Biochemist: The target is an acylphosphatase from Parachlamydiales, with this sequence: MEHSSQDVYEMHAIVKGEVQGVGFRALTRYQAQGLGLRGTVRNLSDGTVEIYAQGSKQRLEELIQKLKEEALPGQIEEASIEYFPIEQCHDDFRILH

The starting nanobody, numbered sequentially along its chain, is: EVQLVESGGGVVQPGGSLRLSCAASGSISNIAAMAWYRQAPGKQRELVALINSGGNTFSADSVKGRFTISRVNAKDTVYLQMNSLRPEDTALYYCYMEETLYGEDYDYWGQGTLVTVSS

In silico complex, binder last:
């Protein structure tokens, strides 16, 4: 058991850019699952994408990096990120509609 | 009602190739993304490859360099060229298309085409 005392968080991210209608939610789920993260991703009516992801801060930061570099290079213009304590654990990573 | 129809699955030896195709039975107005997923027995369905409306593609790490997704312009048809097939590629392959219309999202799934890689 490495990092058994490692703090875990819920990340709330609002992602702006050319992020809707481009398969971003499917790519987010793929990357999140590869990092062992749980949570949700959905399109918002203002053209942004909302991500809730739960895990270590290191893994959460890796998710954002992978989305910027591997999933949609150059298409993310801005990501607004906040971290919170986990109050309710998710059991998977789901796309919400 | 739109239905996605996959074809091209079958039995092939390791190292072989297959080409999967998928077509919509009706019109999908604003296809945002087309993708292939696969599901092996006892496993969760996983993304294999995706192509978006802008022509950008993505492939899962497990298939990079071996599988190529493509689409036919002006048609609701998507292909998956599968080369250098391995036994672990054995799965039911599903076509997926995402439509975004007036801020609403719609998902379309095919019934699947079976790919078996065995000697």
């Amino acid at each position: 058991m490495e990092h058994s005392s490692q703090d875990v968080y819920e990340m709330h991210a609002i992602v702006k850019g050319e992020v809707q209608g481009v398969g971003f939610r499917a790519l987010t789920r793929y990357q999140a699952q590869g990092l062992g993260l749980r949570g949700t991703v959905r399109n918002l009516s203002d053209g942004t994408v909302e991500i809730y992801a739960q895990g270590s801060k290191q893994r959460l930061e890796e998710l954002i990096q992978k989305l910027k570099e591997e999933a949609l290079p150059g298409q993310i213009e801005e990501a607004s990120i906040e971290y919170f304590p986990i109050e309710q654990c998710h059991d998977d990573f789901r796309i919400l509609h | 009602e739109v239905q996605l129809v996959e074809s091209g699955g079958g039995v092939v030896q390791p190292g072989g190739s297959l080409r999967l195709s998928c077509a919509a039975s009706g019109s999908i107005s604003n296809i945002a993304a087309m993708a292939w997923y696969r599901q092996a027995p006892g496993k969760q369905r996983e993304l294999v490859a995706l192509i978006n409306s802008g022509g950008n593609t993505f492939s899962a790490d497990s298939v990079k360099g071996r599988f190529t997704i493509s689409r036919v312009n002006a048609k609701d048809t998507v292909y998956l060229q599968m080369n250098s097939l391995r036994p672990e590629d054995t799965a039911l392959y599903y076509c997926y298309m995402e439509e975004t219309l007036y801020g609403e999202d719609y998902d379309y799934w095919g019934q699947g085409t079976l790919v078996t890689v065995s000697s």

Structural biologist: All the structures and binding effects here are model predictions, and experiments might show something different.

Biochemist: What does Asn52→Phe/Asp105→Val do to the nanobody?

Structural biologist: Asn52, in CDR2, packs against target Val22 and hydrogen-bonds to its backbone. Asp105, in CDR3, lies against target Arg25, forms a salt bridge with it and hydrogen-bonds to target Asn43. The design is predicted to bind more weakly than the start, which remains the incumbent. No reliable pose emerges, though losing those polar contacts is a plausible cause.

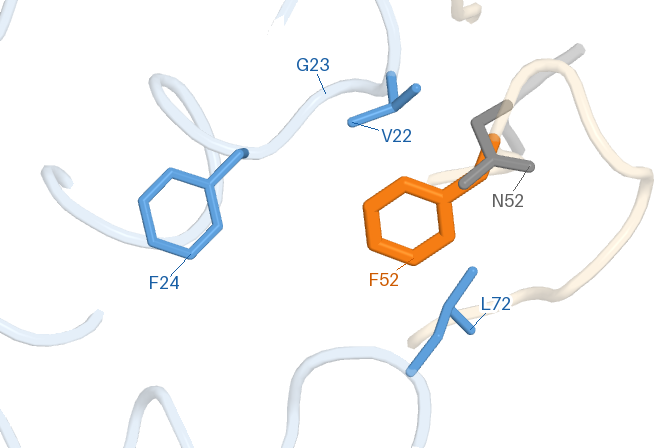
Asn52→Phe near target Val22, Gly23, Phe24 and Leu72, with the old side chain gray, the new one orange and target residues blue. In every panel, a dashed line is a polar contact in that particular model; the text goes by what most predictions agree on, which may be fewer bonds.

Biochemist: And Ala33→Lys/Asp105→Tyr/Asp107→Asn?

Structural biologist: Ala33, in CDR1, grazes target Gly23. Asp105 holds target Arg25 and Asn43, and Asp107, also in CDR3, hydrogen-bonds to target His97. This design is predicted to bind far more weakly. Its placement is uncertain, but removing acids and adding a lysine could make the approach to Arg25 less favorable.

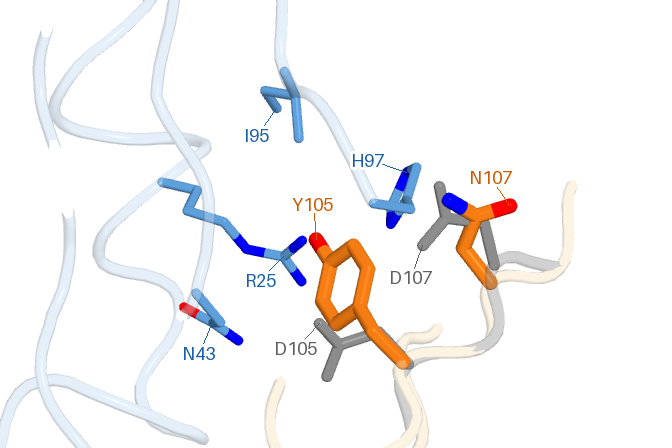
Asp105→Tyr/Asp107→Asn laid onto the incumbent's pose, near target Arg25, Asn43 and His97.

Biochemist: What about Leu50→Val/Asn52→His/Asp107→Gly?

Structural biologist: Leu50, in CDR2, rests on target Gly23, while Asn52 bonds to target Val22 and Asp107 to target His97. The prediction is for much weaker binding, so the start stays. With no dependable structure and all those contacts altered together, I can't single out a cause.

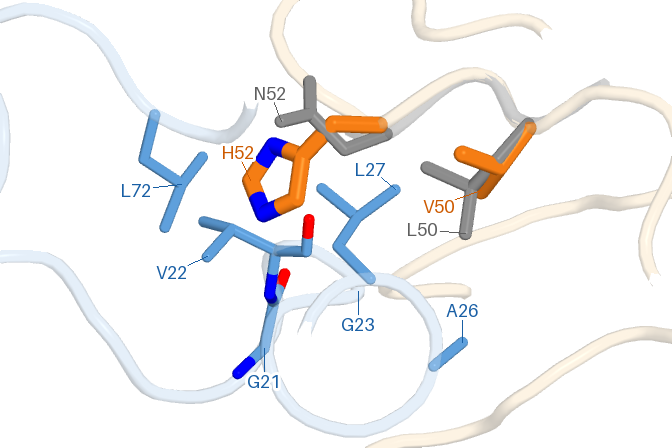
Leu50→Val/Asn52→His laid onto the incumbent's pose, near target Val22, Gly23 and Leu27.

Biochemist: How does Ala32→Gly/Asp105→Val fare?

Structural biologist: Ala32, in CDR1, packs against target Gly21, and Asp105 pairs with target Arg25 and Asn43. The design is predicted to bind far more tightly and becomes the incumbent. Val105 now lies against target Gln20 and Gly21, while Gly32 only brushes the same loop. Binder Ala33 gains a backbone hydrogen bond to Gly21 and packs on target Val22, and binder Glu98 settles against Gly21, although Asn52 loses its hold on Val22. A smaller residue at 32 and a nonpolar one at 105 may together let this loop seat more closely.

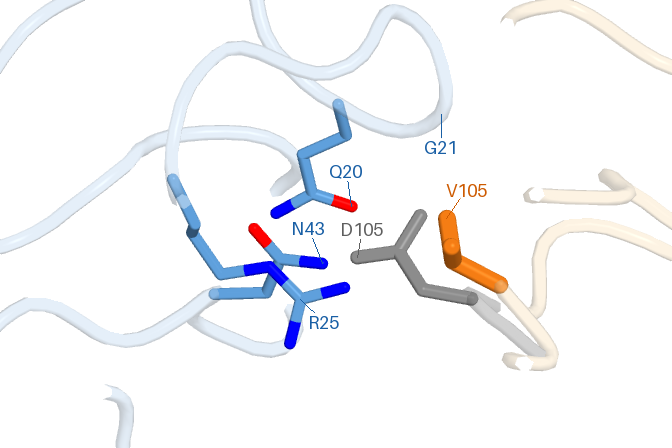
Asp105→Val with the old binder laid onto the new pose, near target Gln20, Gly21, Arg25 and Asn43.

Biochemist: What happens with Gly54→Trp alone?

Structural biologist: Gly54, in CDR2, has no lasting contact with the target. With tryptophan there, the design is predicted to bind more tightly, and it takes over as incumbent. The indole packs against target Glu18, Val22 and Gln75, so the gain probably comes from covering surface that glycine cannot reach.

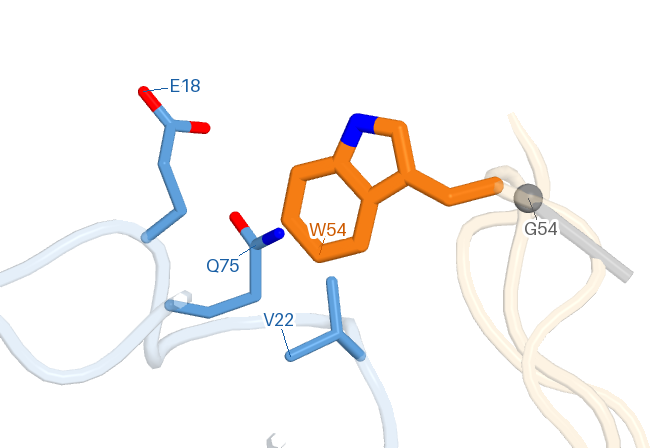
Gly54→Trp beside target Glu18, Val22 and Gln75.

Biochemist: And Leu50→Asp?

Structural biologist: In the incumbent, Leu50 packs against target Gly23 and Leu27. The design is predicted to bind far more weakly, and no trustworthy pose is found. Aspartate is shorter and charged, so it would likely shed water without finding a partner on that nonpolar patch.

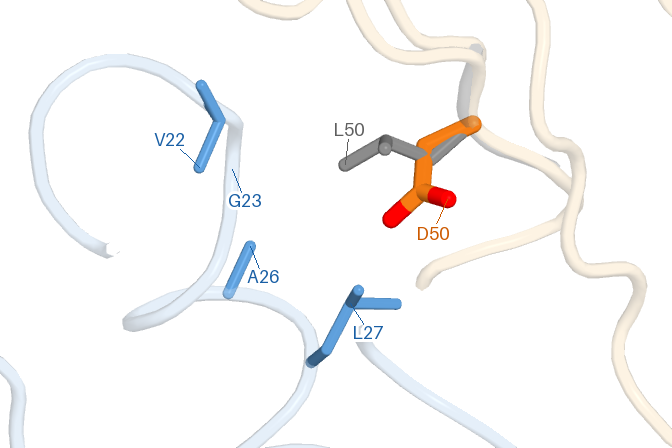
Leu50→Asp laid onto the incumbent's pose, near target Gly23, Ala26 and Leu27.

Biochemist: What comes of Trp54→Thr/Glu98→Gln?

Structural biologist: Trp54 covers target Glu18, Val22 and Gln75. Glu98, in CDR3, packs on target Gly21, hydrogen-bonds to the backbone of Val22 and Gly23, and forms a salt bridge with Arg25. Much weaker binding is predicted. Thr54 reaches only Gln75, and Gln98 keeps the packing and backbone bonds but loses the salt bridge. Either loss could be responsible.

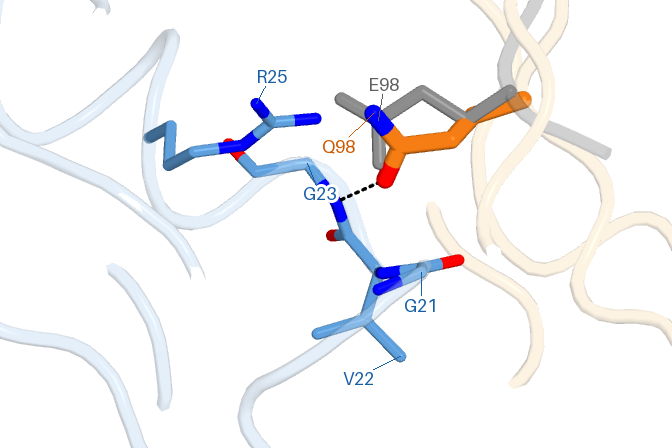
Glu98→Gln beside target Gly21, Val22, Gly23 and Arg25.

Biochemist: How about Ser29→Gly/Asn52→Phe/Ser53→Gly?

Structural biologist: Neither Ser29 in CDR1 nor Ser53 in CDR2 touches the target consistently, and Asn52 now only skims target Val22 and Leu72. This design is predicted to bind more tightly, making it the new incumbent. Phe52 packs on target Gly23 and Leu27, while binder Leu50 lets go of Leu27. Gly53 forms a backbone hydrogen bond with Val22, and Gly29 stays out of contact. Binder Trp54 adds a hydrogen bond to the target's Glu18 backbone and packing on Phe24 and Ala71. CDR2 seems to fit more closely as a whole, though no single substitution can take the credit.

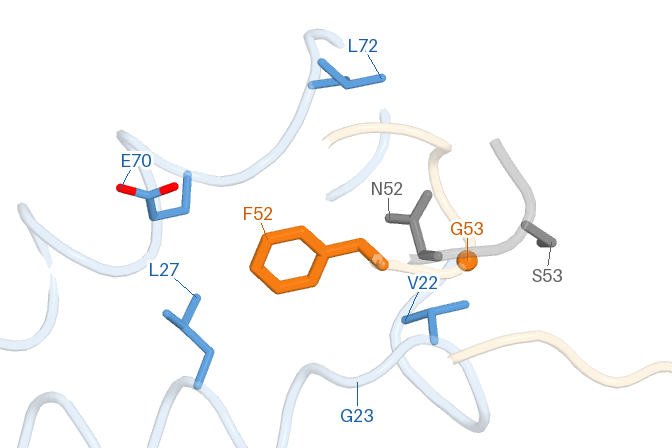
Asn52→Phe/Ser53→Gly near target Val22, Gly23, Leu27 and Leu72.

Biochemist: Phe52 and Val105 also appear together in the first design. Now what does Glu98→Val do?

Structural biologist: They do, so their effect apparently depends on their surroundings. Glu98 engages the target's Gly21, the Val22 and Gly23 backbone, and Arg25. With valine, the design is predicted to bind far more weakly. Only the packing on Gly21 survives, and binder Phe52 and Gly53 lose their contacts too. Valine's side chain offers neither hydrogen bonds nor charge, which suggests the glutamate helps anchor the wider interface.

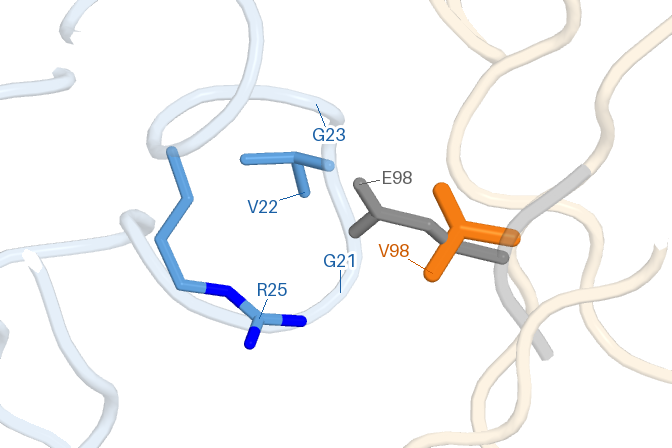
Glu98→Val beside target Gly21, Val22, Gly23 and Arg25.

Biochemist: And Ala33→Pro/Phe58→Val/Asp107→Met?

Structural biologist: Ala33 sits against target Val22. Phe58, in CDR2, spans target Leu27, Tyr30 and Glu70, and Asp107 now forms a salt bridge with target Arg25. Binding is predicted to be much weaker, with no convincing pose. Proline constrains the backbone, valine lacks the ring's reach and methionine has no charge, so any of them might contribute.

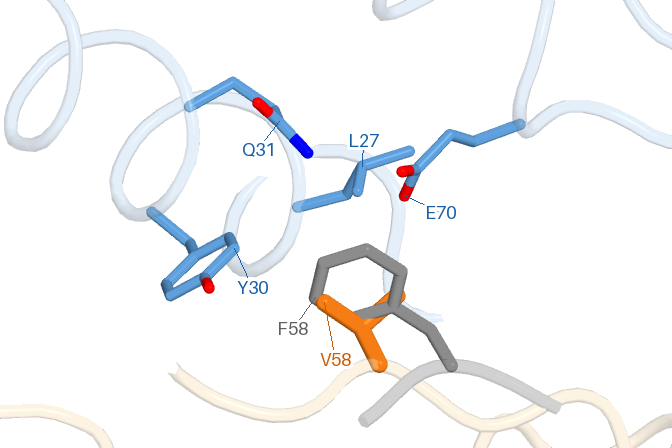
Phe58→Val near target Leu27, Tyr30 and Glu70.

Biochemist: What about Leu50→Asn/Phe52→Tyr/Tyr96→Leu?

Structural biologist: Leu50 and Phe52 both rest on target Gly23, with Phe52 also on Leu27. Tyr96, at the base of CDR3, grazes target Arg25. The design is predicted to bind far more weakly. Tyr52 keeps the ring's contacts, but Asn50 only brushes target Gly23 and Ala26, Leu96 has no steady partner, and binder Phe58 slips off Leu27. A polar residue at 50 is a reasonable suspect given the aspartate result, but it isn't isolated here.

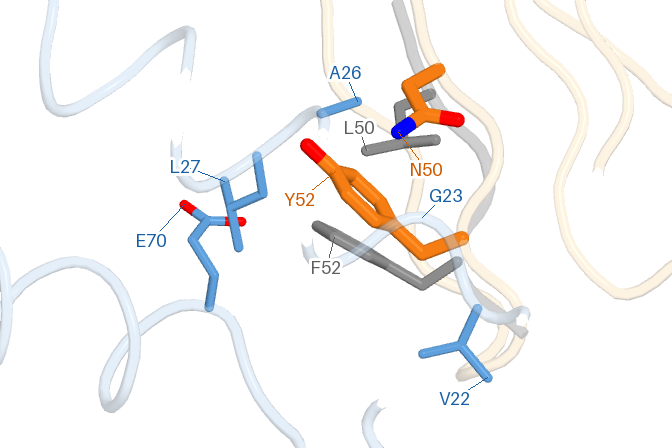
Leu50→Asn/Phe52→Tyr near target Gly23, Ala26 and Leu27.

Biochemist: How does Asn56→Ile turn out?

Structural biologist: Asn56, in CDR2, hydrogen-bonds to the backbone of target Glu70 and packs on Leu72. The design is predicted to bind more weakly. Isoleucine keeps the packing but not the bond. Binder Trp54 also loses its bond to target Glu18 and its contact with Phe24, although binder Glu98 gains a bond to the target's Gly21 backbone. The asparagine's amide may help hold CDR2 where the tryptophan fits best.

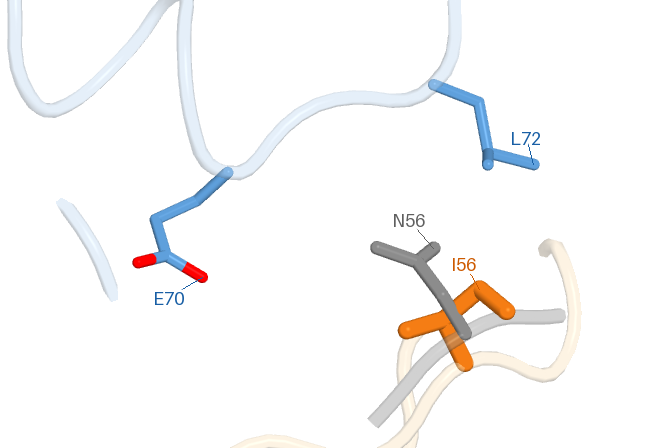
Asn56→Ile beside target Glu70 and Leu72.

Biochemist: And Gly32→Asn/Phe52→Leu/Thr100→Ile?

Structural biologist: Gly32 and CDR3's Thr100 lightly touch the target loop around Gly21, and Phe52 covers target Gly23 and Leu27. The prediction is that it binds much more weakly. The pose is unresolved, so crowding at 32 and loss of the ring at 52 are only possibilities.

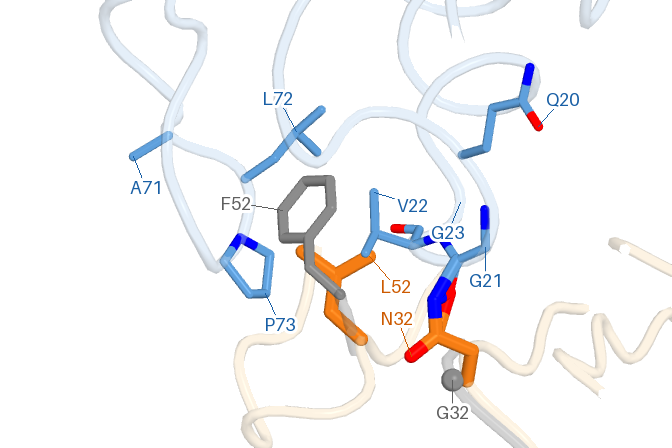
Gly32→Asn/Phe52→Leu near target Gly21, Val22 and Gly23.

Biochemist: What does Glu98→Leu/Thr100→Gln/Val105→Tyr give?

Structural biologist: Glu98 bonds to the target's Val22 and Gly23 backbone and to Arg25. Thr100 skims target Gly21, and Val105 packs on target Gln20 and Gly21. This one is predicted to bind more weakly. Tyr105 retains valine's partners, Gln100 makes no steady contact, and Leu98 keeps only its packing on Gly21. Binder Asp107 loses its salt bridge as well, so leaving Arg25 unpaired probably hurts. The contacts don't explain why the drop is smaller than with Val98.

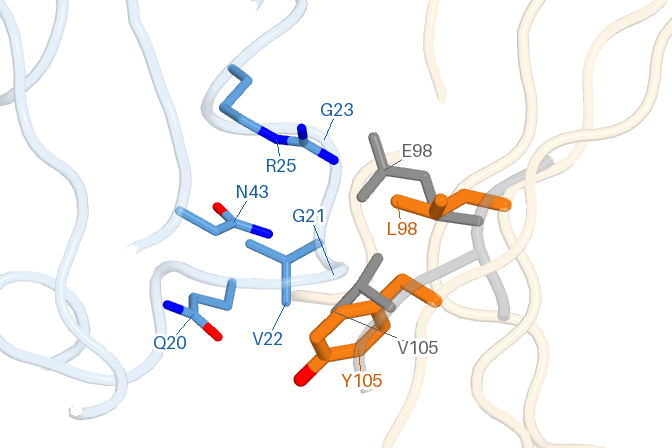
Glu98→Leu/Val105→Tyr near target Gln20, Gly21, Val22, Gly23 and Arg25.

Biochemist: What about Gly32→Asp/Glu98→Pro/Asp107→Leu?

Structural biologist: Gly32 lies just against target Gly21 and Val22. Glu98 grips that loop's backbone, and both it and Asp107 pair with target Arg25. Far weaker binding is predicted, and the binder finds no reliable position. Removing the acids that meet Arg25 is a likely factor, and the new aspartate at 32 doesn't rescue the design.

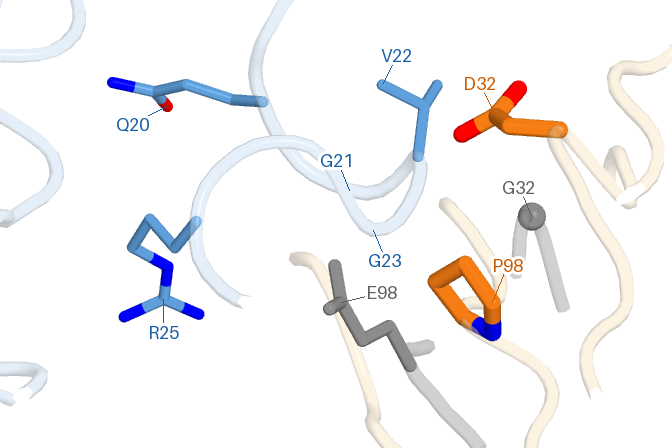
Gly32→Asp/Glu98→Pro near target Gly21, Val22, Gly23 and Arg25.

Biochemist: And Ala33→Asn by itself?

Structural biologist: Ala33's small side chain packs against target Val22. The design is predicted to bind much more weakly. Asn33 actually adds a hydrogen bond to the target's Gly21 backbone and packing on Gly23. However, binder Glu98 loses its backbone bonds to Val22 and Gly23, and binder Val105 leaves target Gln20. The larger residue seems to gain its contacts by displacing more valuable ones.

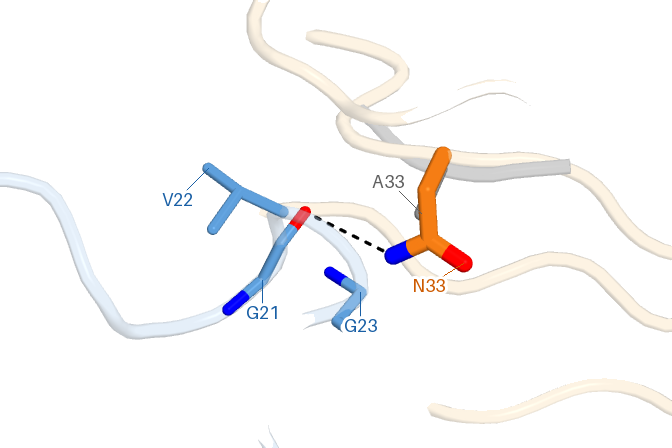
Ala33→Asn beside target Gly21, Val22 and Gly23.

Biochemist: How does Trp54→Tyr/Asn56→Met/Val105→Tyr compare?

Structural biologist: Trp54 bonds to the backbone of target Glu18 and packs among Val22, Phe24, Ala71, Leu72 and Gln75. Asn56 holds target Glu70 and Leu72, and Val105 touches target Gln20 and Gly21. The design is predicted to bind far more weakly than the incumbent. Tyr54 gains a hydrogen bond to Gln75 but gives up Glu18, Phe24 and Ala71. Met56 keeps only Leu72, and Tyr105 only Gly21. Tyrosine appears to fill the site less well than tryptophan, though the other losses may count too.

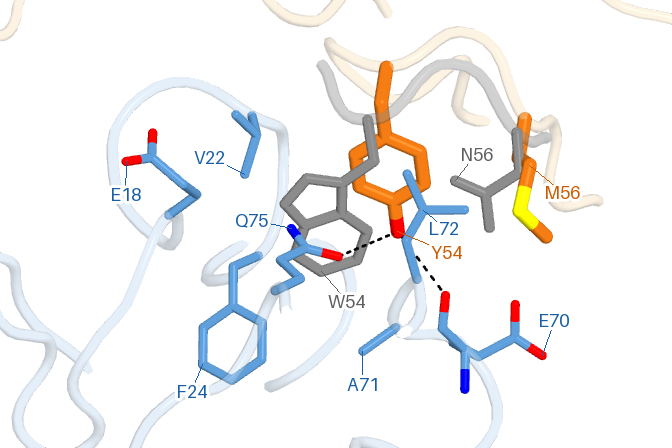
Trp54→Tyr/Asn56→Met near target Glu18, Phe24, Glu70, Ala71 and Gln75.

Biochemist: And Gly53→Ser/Thr100→Ile?

Structural biologist: Gly53 makes a backbone hydrogen bond with target Val22, and Thr100 grazes target Gly21. It is predicted to bind more weakly. Ser53 keeps the bond and packs on Val22, and Ile100 packs on Gly21. Binder Ala33 and Glu98 gain bonds to Gly21, and Leu50 regains target Leu27. Yet binder Trp54 loses target Glu18, Phe24 and Ala71, the contacts that arrived along with Gly53. That suggests glycine lets the tryptophan seat fully, although Ile100 could share the blame.

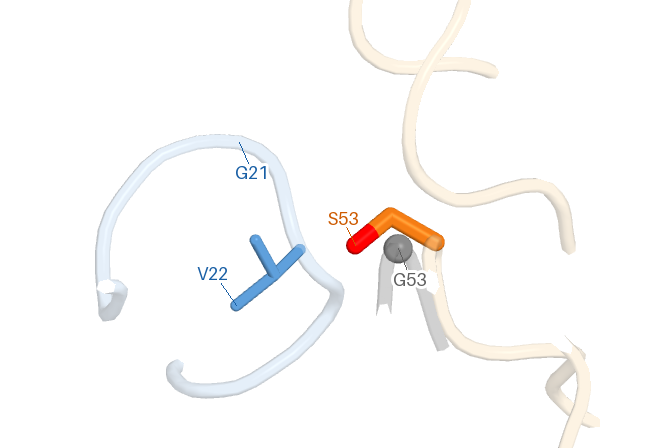
Gly53→Ser beside target Gly21 and Val22.

Biochemist: What does Ala33→Trp/Thr57→His/Glu98→Lys do?

Structural biologist: Ala33 rests on target Val22, CDR2's Thr57 brushes target Glu70, and Glu98 links the target loop to Arg25. The design is predicted to bind far more weakly, with no credible pose. Tryptophan probably crowds the loop, and lysine would put a positive charge beside Arg25.

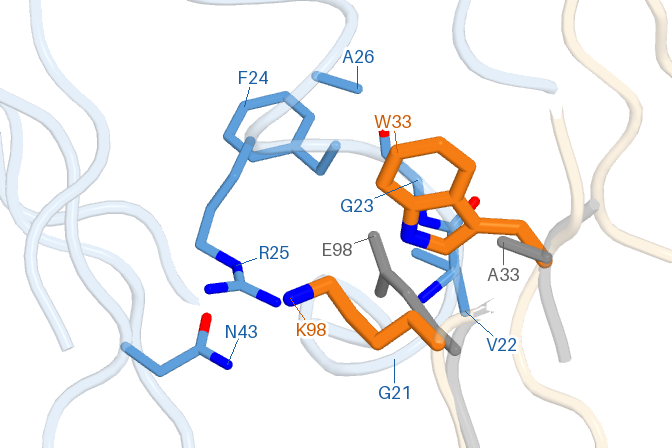
Ala33→Trp/Glu98→Lys laid onto the incumbent's pose, near target Gly21, Val22, Gly23 and Arg25.

Biochemist: Which design comes out best overall?

Structural biologist: The incumbent carrying Ser29→Gly/Ala32→Gly/Asn52→Phe/Ser53→Gly/Gly54→Trp/Asp105→Val. It is predicted to bind far more tightly than the start, with a confidently modelled interface. Its sequence is: EVQLVESGGGVVQPGGSLRLSCAASGSIGNIGAMAWYRQAPGKQRELVALIFGWGNTFSADSVKGRFTISRVNAKDTVYLQMNSLRPEDTALYYCYMEETLYGEVYDYWGQGTLVTVSS

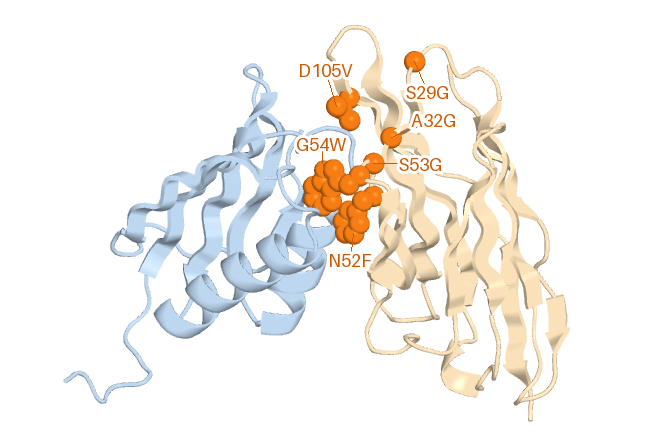
The whole final complex, with the target pale blue, the binder pale orange and side chains that differ from the start as orange spheres.

Biochemist: So what does this target want from a binder?

Structural biologist: The predictions favor a close fit around the target's loop from Gln20 to Gly23. Binder Glu98 bonds to that backbone and, with Asp107, pairs with target Arg25. Small residues at binder positions 32 and 33 appear to leave it room, while Val105 packs alongside.

In CDR2, they favor nonpolar Leu50 and aromatic Phe52 over target Gly23 and Leu27. Trp54 fills the site around target Val22, Phe24 and Ala71, apparently helped by Gly53 and by Asn56's bond to the target's Glu70 backbone. Binder Phe58 packs on target Tyr30, as do framework residues Leu47 and Ala60, whose importance is untested.

The predictions argue against losing the acid at 98, enlarging 33, placing a charge at 50 or removing the amide at 56, and less directly against shrinking 54. Above all, they disfavor added contacts that dislodge Glu98 or Trp54.